# Reshaping a minibinder for a Digitaria exilis DUF6598 protein

The starting design is a 68-residue minibinder that rests helices and a short strand against a DUF6598 domain-containing protein from Digitaria exilis. All structures and outcomes here come from a prediction model, and real binding may differ.

Target sequence: MALSNPSNDCIVEDGTCVWHRGHPLLQIFSVKLAKTPVNCAVELYGYIAARDRLDPLLNYIVNIGRDDSVIIEAGSLIEMTGPKRGIEFSCNVLIEYDMRIKTGEREADDLQLIDGVSIVDELLTAGEPCINRIQGECGAIDITQCLSKMHLRRL

Starting binder: QDDKKLALEALIFAAFNRLMASHGLSIDDFSDKQLKELAKEFIESFKDNDGNISRKDMKEILIRVLKQ

Predicted structure:
Amino acid sequence: MALSNPSNDCIVEDGTCVWHRGHPLLQIFSVKLAKTPVNCAVELYGYIAARDRLDPLLNYIVNIGRDDSVIIEAGSLIEMTGPKRGIEFSCNVLIEYDMRIKTGEREADDLQLIDGVSIVDELLTAGEPCINRIQGECGAIDITQCLSKMHLRRL
Amino acid sequence: QDDKKLALEALIFAAFNRLMASHGLSIDDFSDKQLKELAKEFIESFKDNDGNISRKDMKEILIRVLKQ
Repeated sequence: MALSNPSNDCIVEDGTCVWHRGHPLLQIFSVKLAKTPVNCAVELYGYIAARDRLDPLLNYIVNIGRDDSVIIEAGSLIEMTGPKRGIEFSCNVLIEYDMRIKTGEREADDLQLIDGVSIVDELLTAGEPCINRIQGECGAIDITQCLSKMHLRRL
Repeated sequence: QDDKKLALEALIFAAFNRLMASHGLSIDDFSDKQLKELAKEFIESFKDNDGNISRKDMKEILIRVLKQ
């Protein structure tokens, strides 16, 4: 578990922390299948997940099993199954993904759409949605995301 | 600051370890020196690729570090 140093998130009065900075959240507005290798529907599966300081386990945004693949065309939104909780943006957040296109019975024959990791930079402008296009070998997925504004809370 | 850098490194290693496990490798197979080099290479790769690293890029970094 990775928590921020209390002195980094705290306003001190008389030697005691009396205010604590609330951490902004990363919101995922949509996930879109941006490009595919063919001009027809594909059978898509795999995952997209966030990794942050609150929980070392993945916070799945999309999690579609191969046996539950979805038929979808380029330009369409991918139904999100999460996140289960807010994605805390107290420092950096990583978005991990492995999305594939089912082509037949054998998993070994499937096409790799995207796989990798994206870092969500704190340089994002709070309150403004932005699109991160994740380019893969045979297509692309667009993630539209927005950083919420910071706030302070009294302890 | 240093706490933020350490948290980012931990997140990177967690993501890296998960991706490597599909290839039968573990972070425990690396020395401390190799781990520091991996962290440095990953951070530089993020900077060089506008924040997006493919599994292929990660494997290339891994191979380069293991050959040292």

On the binder's first helix, K4 forms a salt bridge with target E122, L8 touches target N92 and I119, and L11 lies against target R51, D52 and L94. Binder A14 and R18 also sit by target R51. From the second helix, F46 covers target V117 through I119. The backbones of binder G51 and I53 hydrogen-bond to that same target strand, while N52 bonds to target S118 and N132. On the third helix, R55 pairs with target D115.

Each mutant is compared with the incumbent, the best design so far. Replacements always name binder residues.

## R18->V

What does a small hydrophobic residue do here in the first helix?

Result: Predicted binding is reduced. The replacement removes a positive charge near target R51, which might seem helpful, yet the model can no longer place the binder reliably. That charge proximity alone does not explain the outcome.

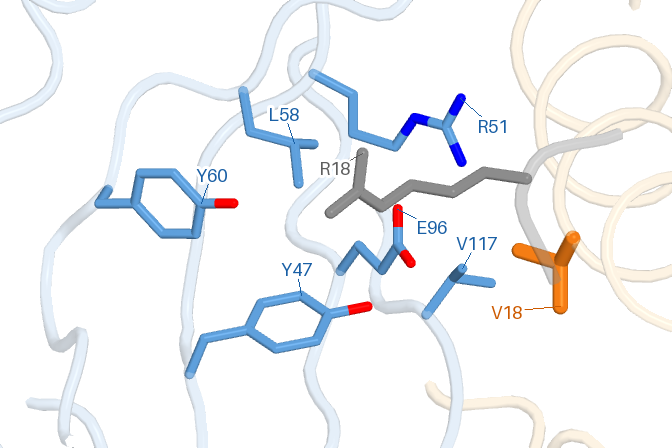
R18->V near target Y47, R51 and E96, with the old side chain gray, the new one orange and target residues blue. Dashes in these pictures mark polar contacts in a single prediction; only those that persist from model to model count as bonds in the text.

## L19->F

Is there room for an aromatic ring one position along?

Result: The mutant is inferior by the score. Neither side chain holds a steady target contact, but binder N52 loses its hydrogen bond to target N132, so the effect may be indirect.

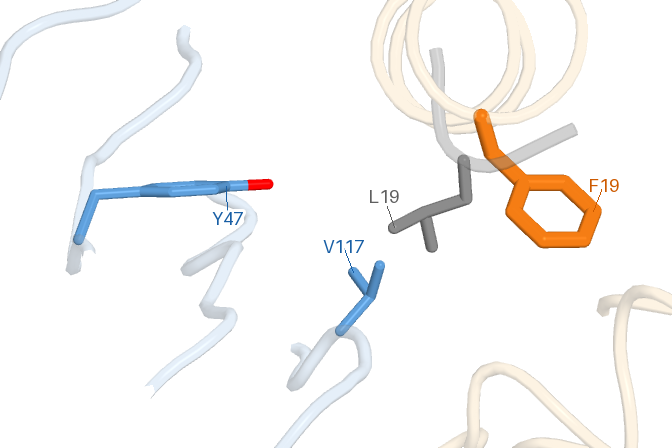
L19->F beside target Y47 and V117.

## I12->F, A15->H and G51->I

How does extra bulk in the first helix and a loop fare?

Result: The combination is predicted to be damaging. I12 and A15 only graze the target around L94, and G51 bonds to the target's I119 backbone. With all three enlarged, the binder's placement becomes uncertain. Crowding is plausible, but no single replacement can be blamed.

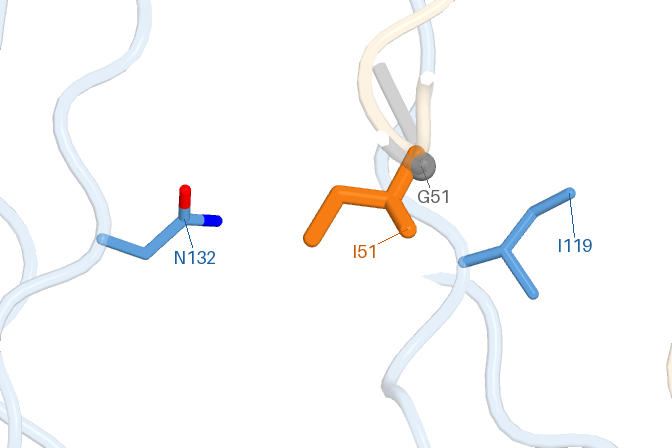
G51->I with target I119 and N132.

## D3->S

Does removing a charge near the binder's N-terminus matter?

Result: Predicted binding is essentially unchanged. Neither aspartate nor serine steadily engages the target, although binder L11 picks up target N92. The incumbent stays.

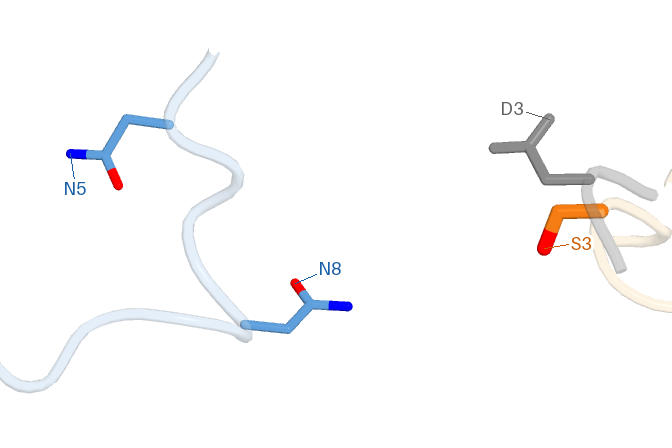
D3->S with target N5 and N8.

## Q1->N, A15->G and N52->R

What follows from changing the terminus, first helix and strand together?

Result: By the model, this mutant is less likely to bind. Position 1 stays clear of the target. R52 keeps a bond to target N132 and reaches the target's R133 backbone, but G15 no longer brushes target L94 or V117, and binder L11 and A14 leave target R51. Glycine may also loosen the helix.

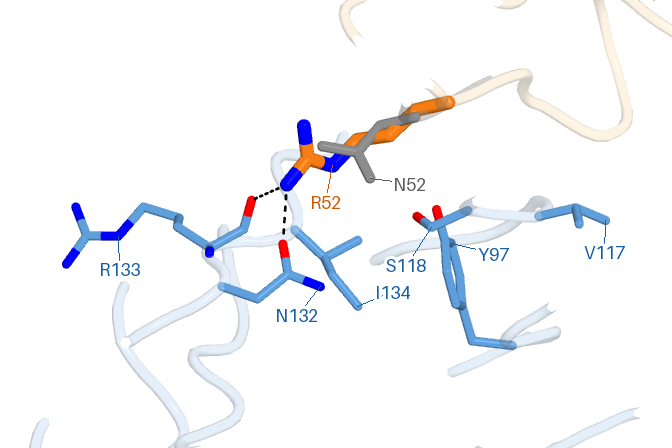
N52->R among target S118, N132, R133 and I134.

## L11->Y, F46->I and N52->K

What happens when both of the first two helices change along with the strand?

Result: The set is predicted to be deleterious, and no dependable pose emerges. L11 loses its compact aliphatic shape by target L94, F46 its ring over target V117 and I119, and N52 its amide by target S118. Their separate effects cannot be untangled.

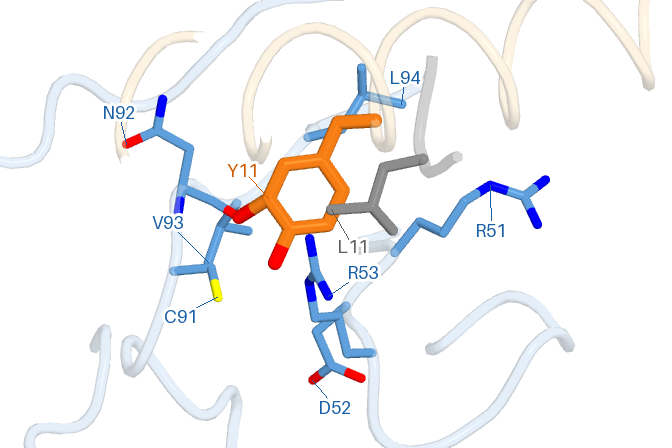
L11->Y with target R51, N92 and L94.

## G51->Y

Can the loop glycine take a large side chain?

Result: Tyrosine is predicted to be tolerated. The backbone bond to target I119 gives way to packing against target L124, perhaps an even trade. The incumbent keeps glycine.

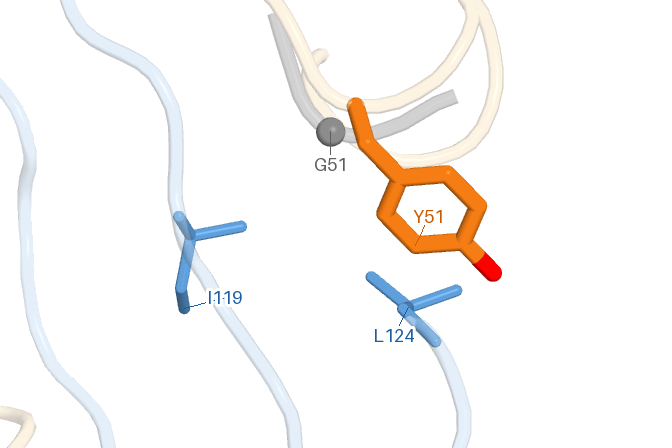
G51->Y with target I119 and L124.

## Q1->T, L11->F and F46->Y

How do two new aromatic side chains and a terminal threonine perform?

Result: Predicted binding is sharply reduced, with no trustworthy placement. Q1 has no steady contact to lose, making the packing residues L11 and F46 likelier causes. Both mutants that alter this pair fare poorly, though neither separates them.

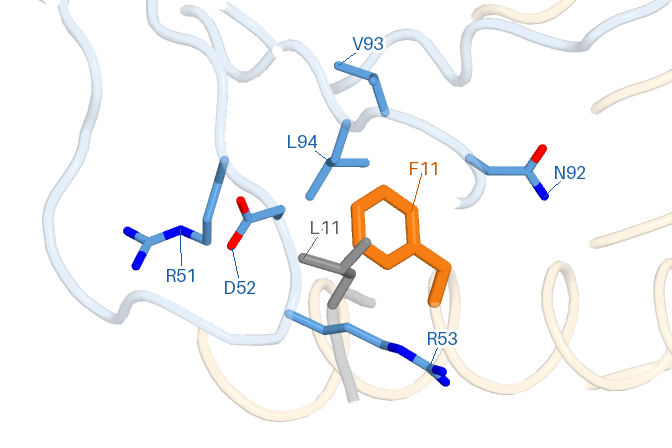
L11->F near target R51, D52 and L94.

## K4->N

What if this first-helix lysine becomes a short amide?

Result: The replacement is predicted to be neutral and is not kept. The salt bridge to target E122 is exchanged for contact with target C91. Binder F42 takes over from L8 on target I119, and N52 releases target N132. The salt bridge appears dispensable in this design.

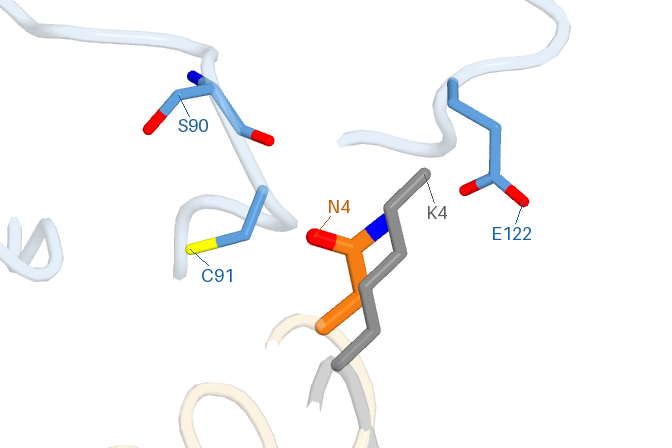
K4->N with target S90, C91 and E122.

## R55->E

What does reversing a charge on the third helix do?

Result: The mutant is far inferior by the score. Arginine offers target D115 a salt bridge as well as packing and a backbone bond. Glutamate would put acid beside acid, and that repulsion may be why the model finds no convincing pose.

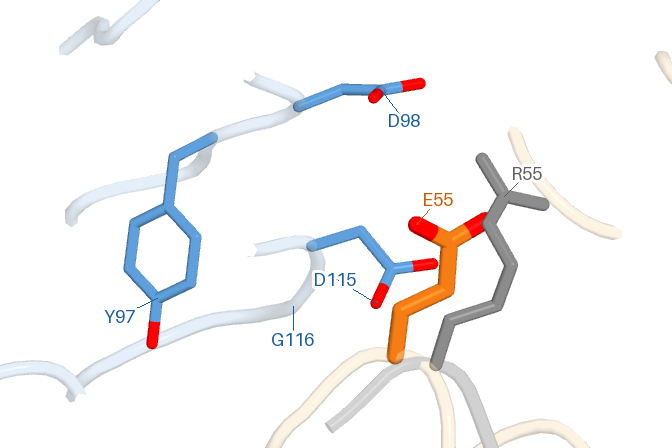
R55->E, overlaid on the incumbent's pose, near target D98 and D115.

## L11->A

How does a smaller residue suit the middle of the first helix?

Result: Predicted binding falls. Alanine gives up leucine's packing on target R51, D52 and L94, touching target I119 as the binder shifts. Binder R18 reaches target E96 and N52 bonds to target Y97, but these gains apparently cannot offset the lost hydrophobic bulk.

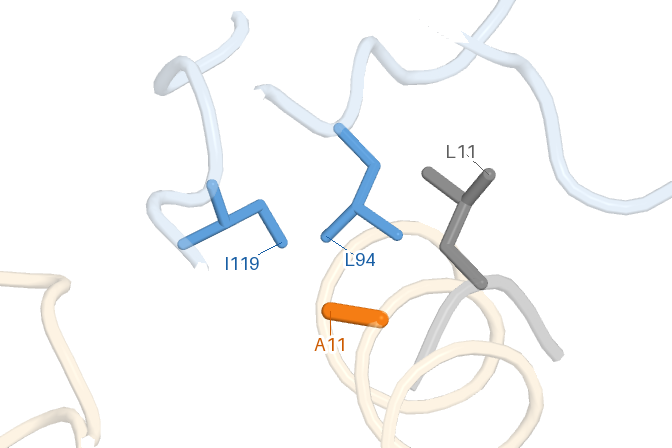
L11->A with target L94 and I119, the incumbent overlaid on the mutant's pose.

## I12->V, R18->E and R55->Q

What comes of replacing two arginines and trimming an isoleucine?

Result: The model rates this mutant much less likely to bind and cannot settle on a pose. I12 only skims target L94. E18 could attract target R51 but repel nearby target E96, while Q55 cannot form a salt bridge with target D115. Any of these changes may contribute.

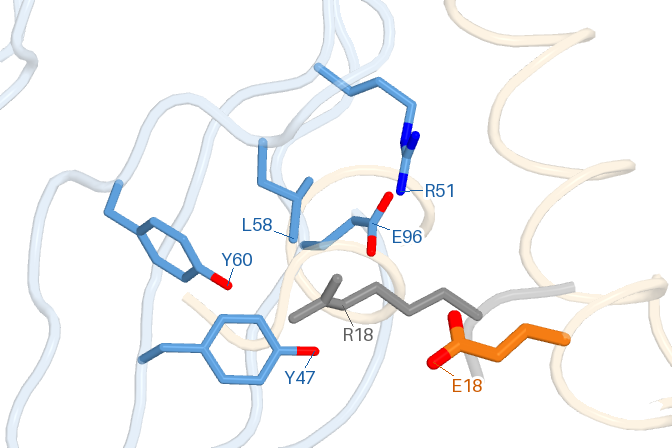
R18->E, overlaid on the incumbent's pose, near target Y47, R51 and E96.

## I53->A

What does shrinking a side chain on the binder's strand do?

Result: Predicted binding is improved, and this mutant becomes the incumbent. The backbone bond to target V117 survives, and the contact changes lie in the first helix. Binder L11 moves from target R51 and L94 toward target N92 and V93, A14 eases off target R51, and A15 settles on target L94. Removing bulk seems to let the helix reseat.

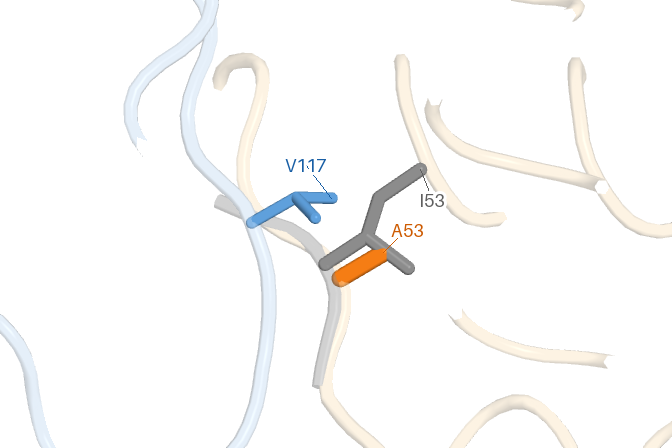
I53->A beside target V117.

## A10->V, A14->I and R18->S

How does the first helix respond to two branched residues and a serine?

Result: The trio is predicted to be severely damaging. In the current incumbent, R18 forms salt bridges with target E96 and D115 and hydrogen-bonds to target Y47 and the Y97 backbone. Serine keeps none of this. I14 meets target R53 and V10 grazes it, probably poor compensation for that polar network.

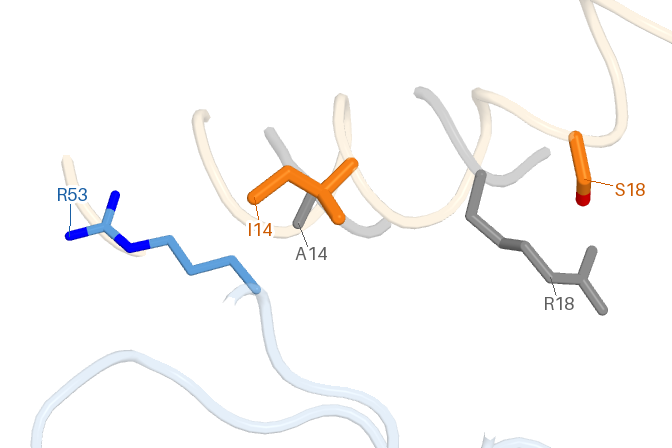
R18->S and A14->I with target R53, the incumbent overlaid on the mutant's pose.

## I12->L

Does moving the branch of this side chain make a difference?

Result: The two designs are about level by the score, so isoleucine stays. Leucine turns a light touch on target I119 into fuller packing, without an evident predicted benefit.

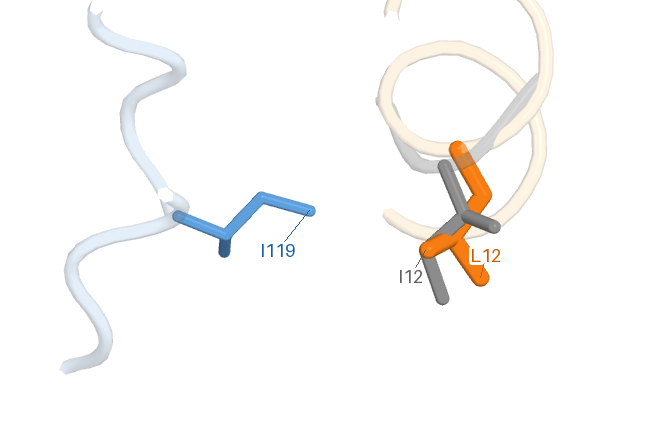
I12->L beside target I119.

## K4->H, L8->R and A15->L

What happens when one face of the first helix is redrawn?

Result: The changes are predicted to be deleterious. H4 touches target E122 without a salt bridge, and R8 trades packing on target N92 and I119 for pairing with target D121. L15 keeps target V117 but loses L94. Binder R18 lets go of target Y47 and Y97 and approaches the like-charged target R51, suggesting a displaced helix.

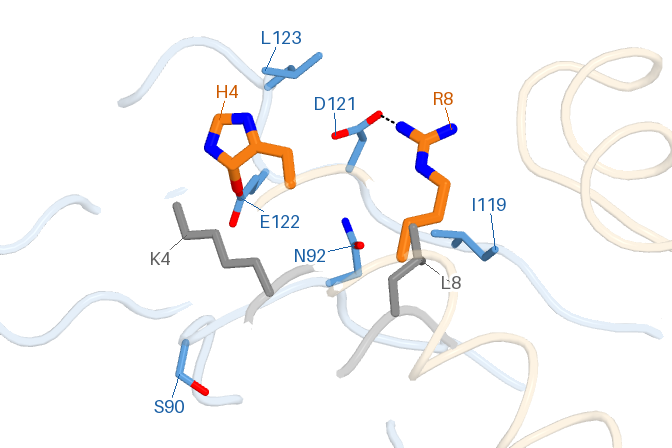
L8->R and K4->H near target N92, I119, D121 and E122.

## A15->Q, R18->I and A53->G

How do two helix replacements combine with a glycine in the strand?

Result: Binding is predicted to weaken. Q15 adds a hydrogen bond to target E96, and G53 preserves the backbone bond to target V117. However, I18 makes no steady contact, and binder L8 and L19 slip off target N92 and G116, respectively. Losing the arginine network is a likely contributor.

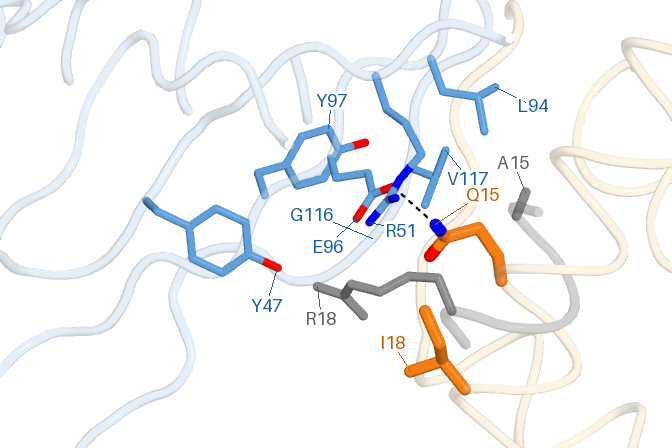
R18->I and A15->Q with target Y47, L94, E96 and V117.

## D3->E, A7->V and N52->K

What do three somewhat larger side chains bring?

Result: The set is predicted to be strongly advantageous and becomes the incumbent. E3 reaches a salt bridge with target R53, and V7 packs on that arginine as well as target C91. K52 lies along target S118 and I134 and hydrogen-bonds to target N132. Binder K4 also gains target C91, N92 and D121. Extra reach seems useful at both sites, but the credit is shared.

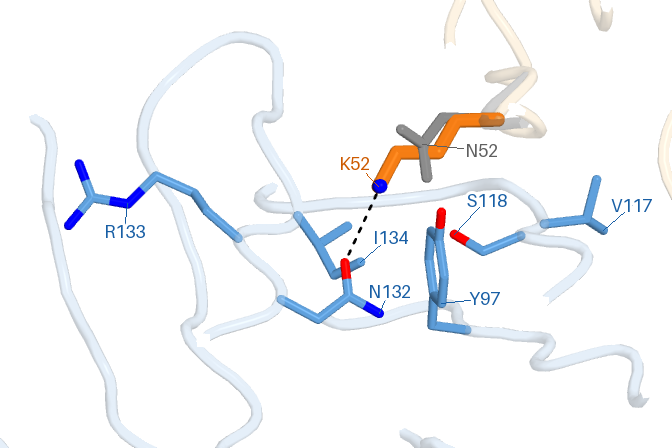
N52->K among target S118, N132 and I134.

## D2->S, A14->L and R55->Q

What follows from removing two charges and enlarging an alanine?

Result: Predicted binding drops steeply. Position 2 remains out of contact, and Q55 keeps arginine's backbone bond and packing with target D115. L14 presses on target R51, while binder E3 loses target R53 and both K4 and L8 lose their hold on target N92. Leucine may pry the helix away, though its effect is not isolated.

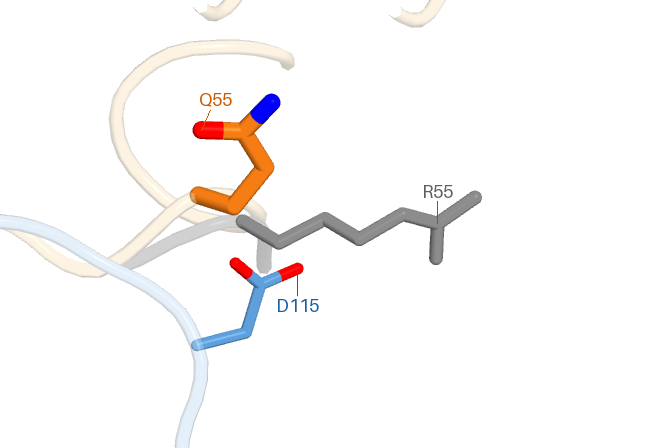
R55->Q beside target D115.

## What this target wants

The best design carries I53->A, D3->E, A7->V and N52->K. It is far superior to the start by the score, with a confidently modelled interface.

Final binder: QDEKKLVLEALIFAAFNRLMASHGLSIDDFSDKQLKELAKEFIESFKDNDGKASRKDMKEILIRVLKQ

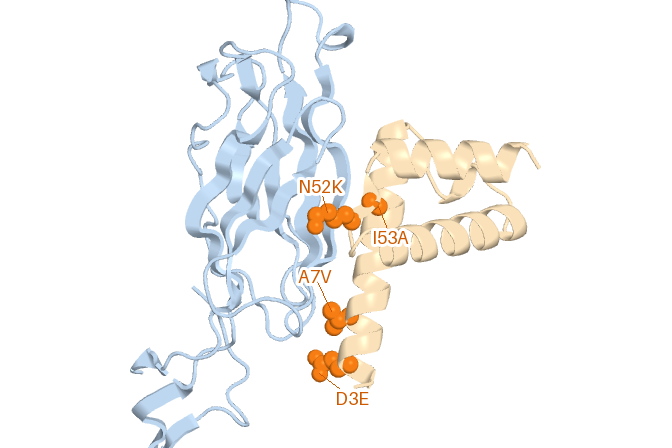
The final complex, target pale blue and binder pale orange, with side chains that differ from the start as orange spheres.

The predictions favor a hydrophobic center. Binder L8, L11, A15, L19 and F46 cover the surface around target N92, L94, V117 and I119, with leucine the best of the residues tried at 11. The binder's backbone at 51 and 53 pairs with the target's strand, and alanine beats isoleucine at 53.

Around that center, they favor long, charged side chains on the binder: E3 for target R53, with V7 packing alongside, K4 for target D121 and E122, and K56 for target E137. R18 reaches target E96 and D115, R55 lies by target D115, and K52 extends toward target N132 and I134.

The model argues against an acid at binder position 55, phenylalanine at 19 and giving up R18. Mutants with larger residues at 14 or 15, or aromatics at 11, also fare poorly, though always alongside other replacements.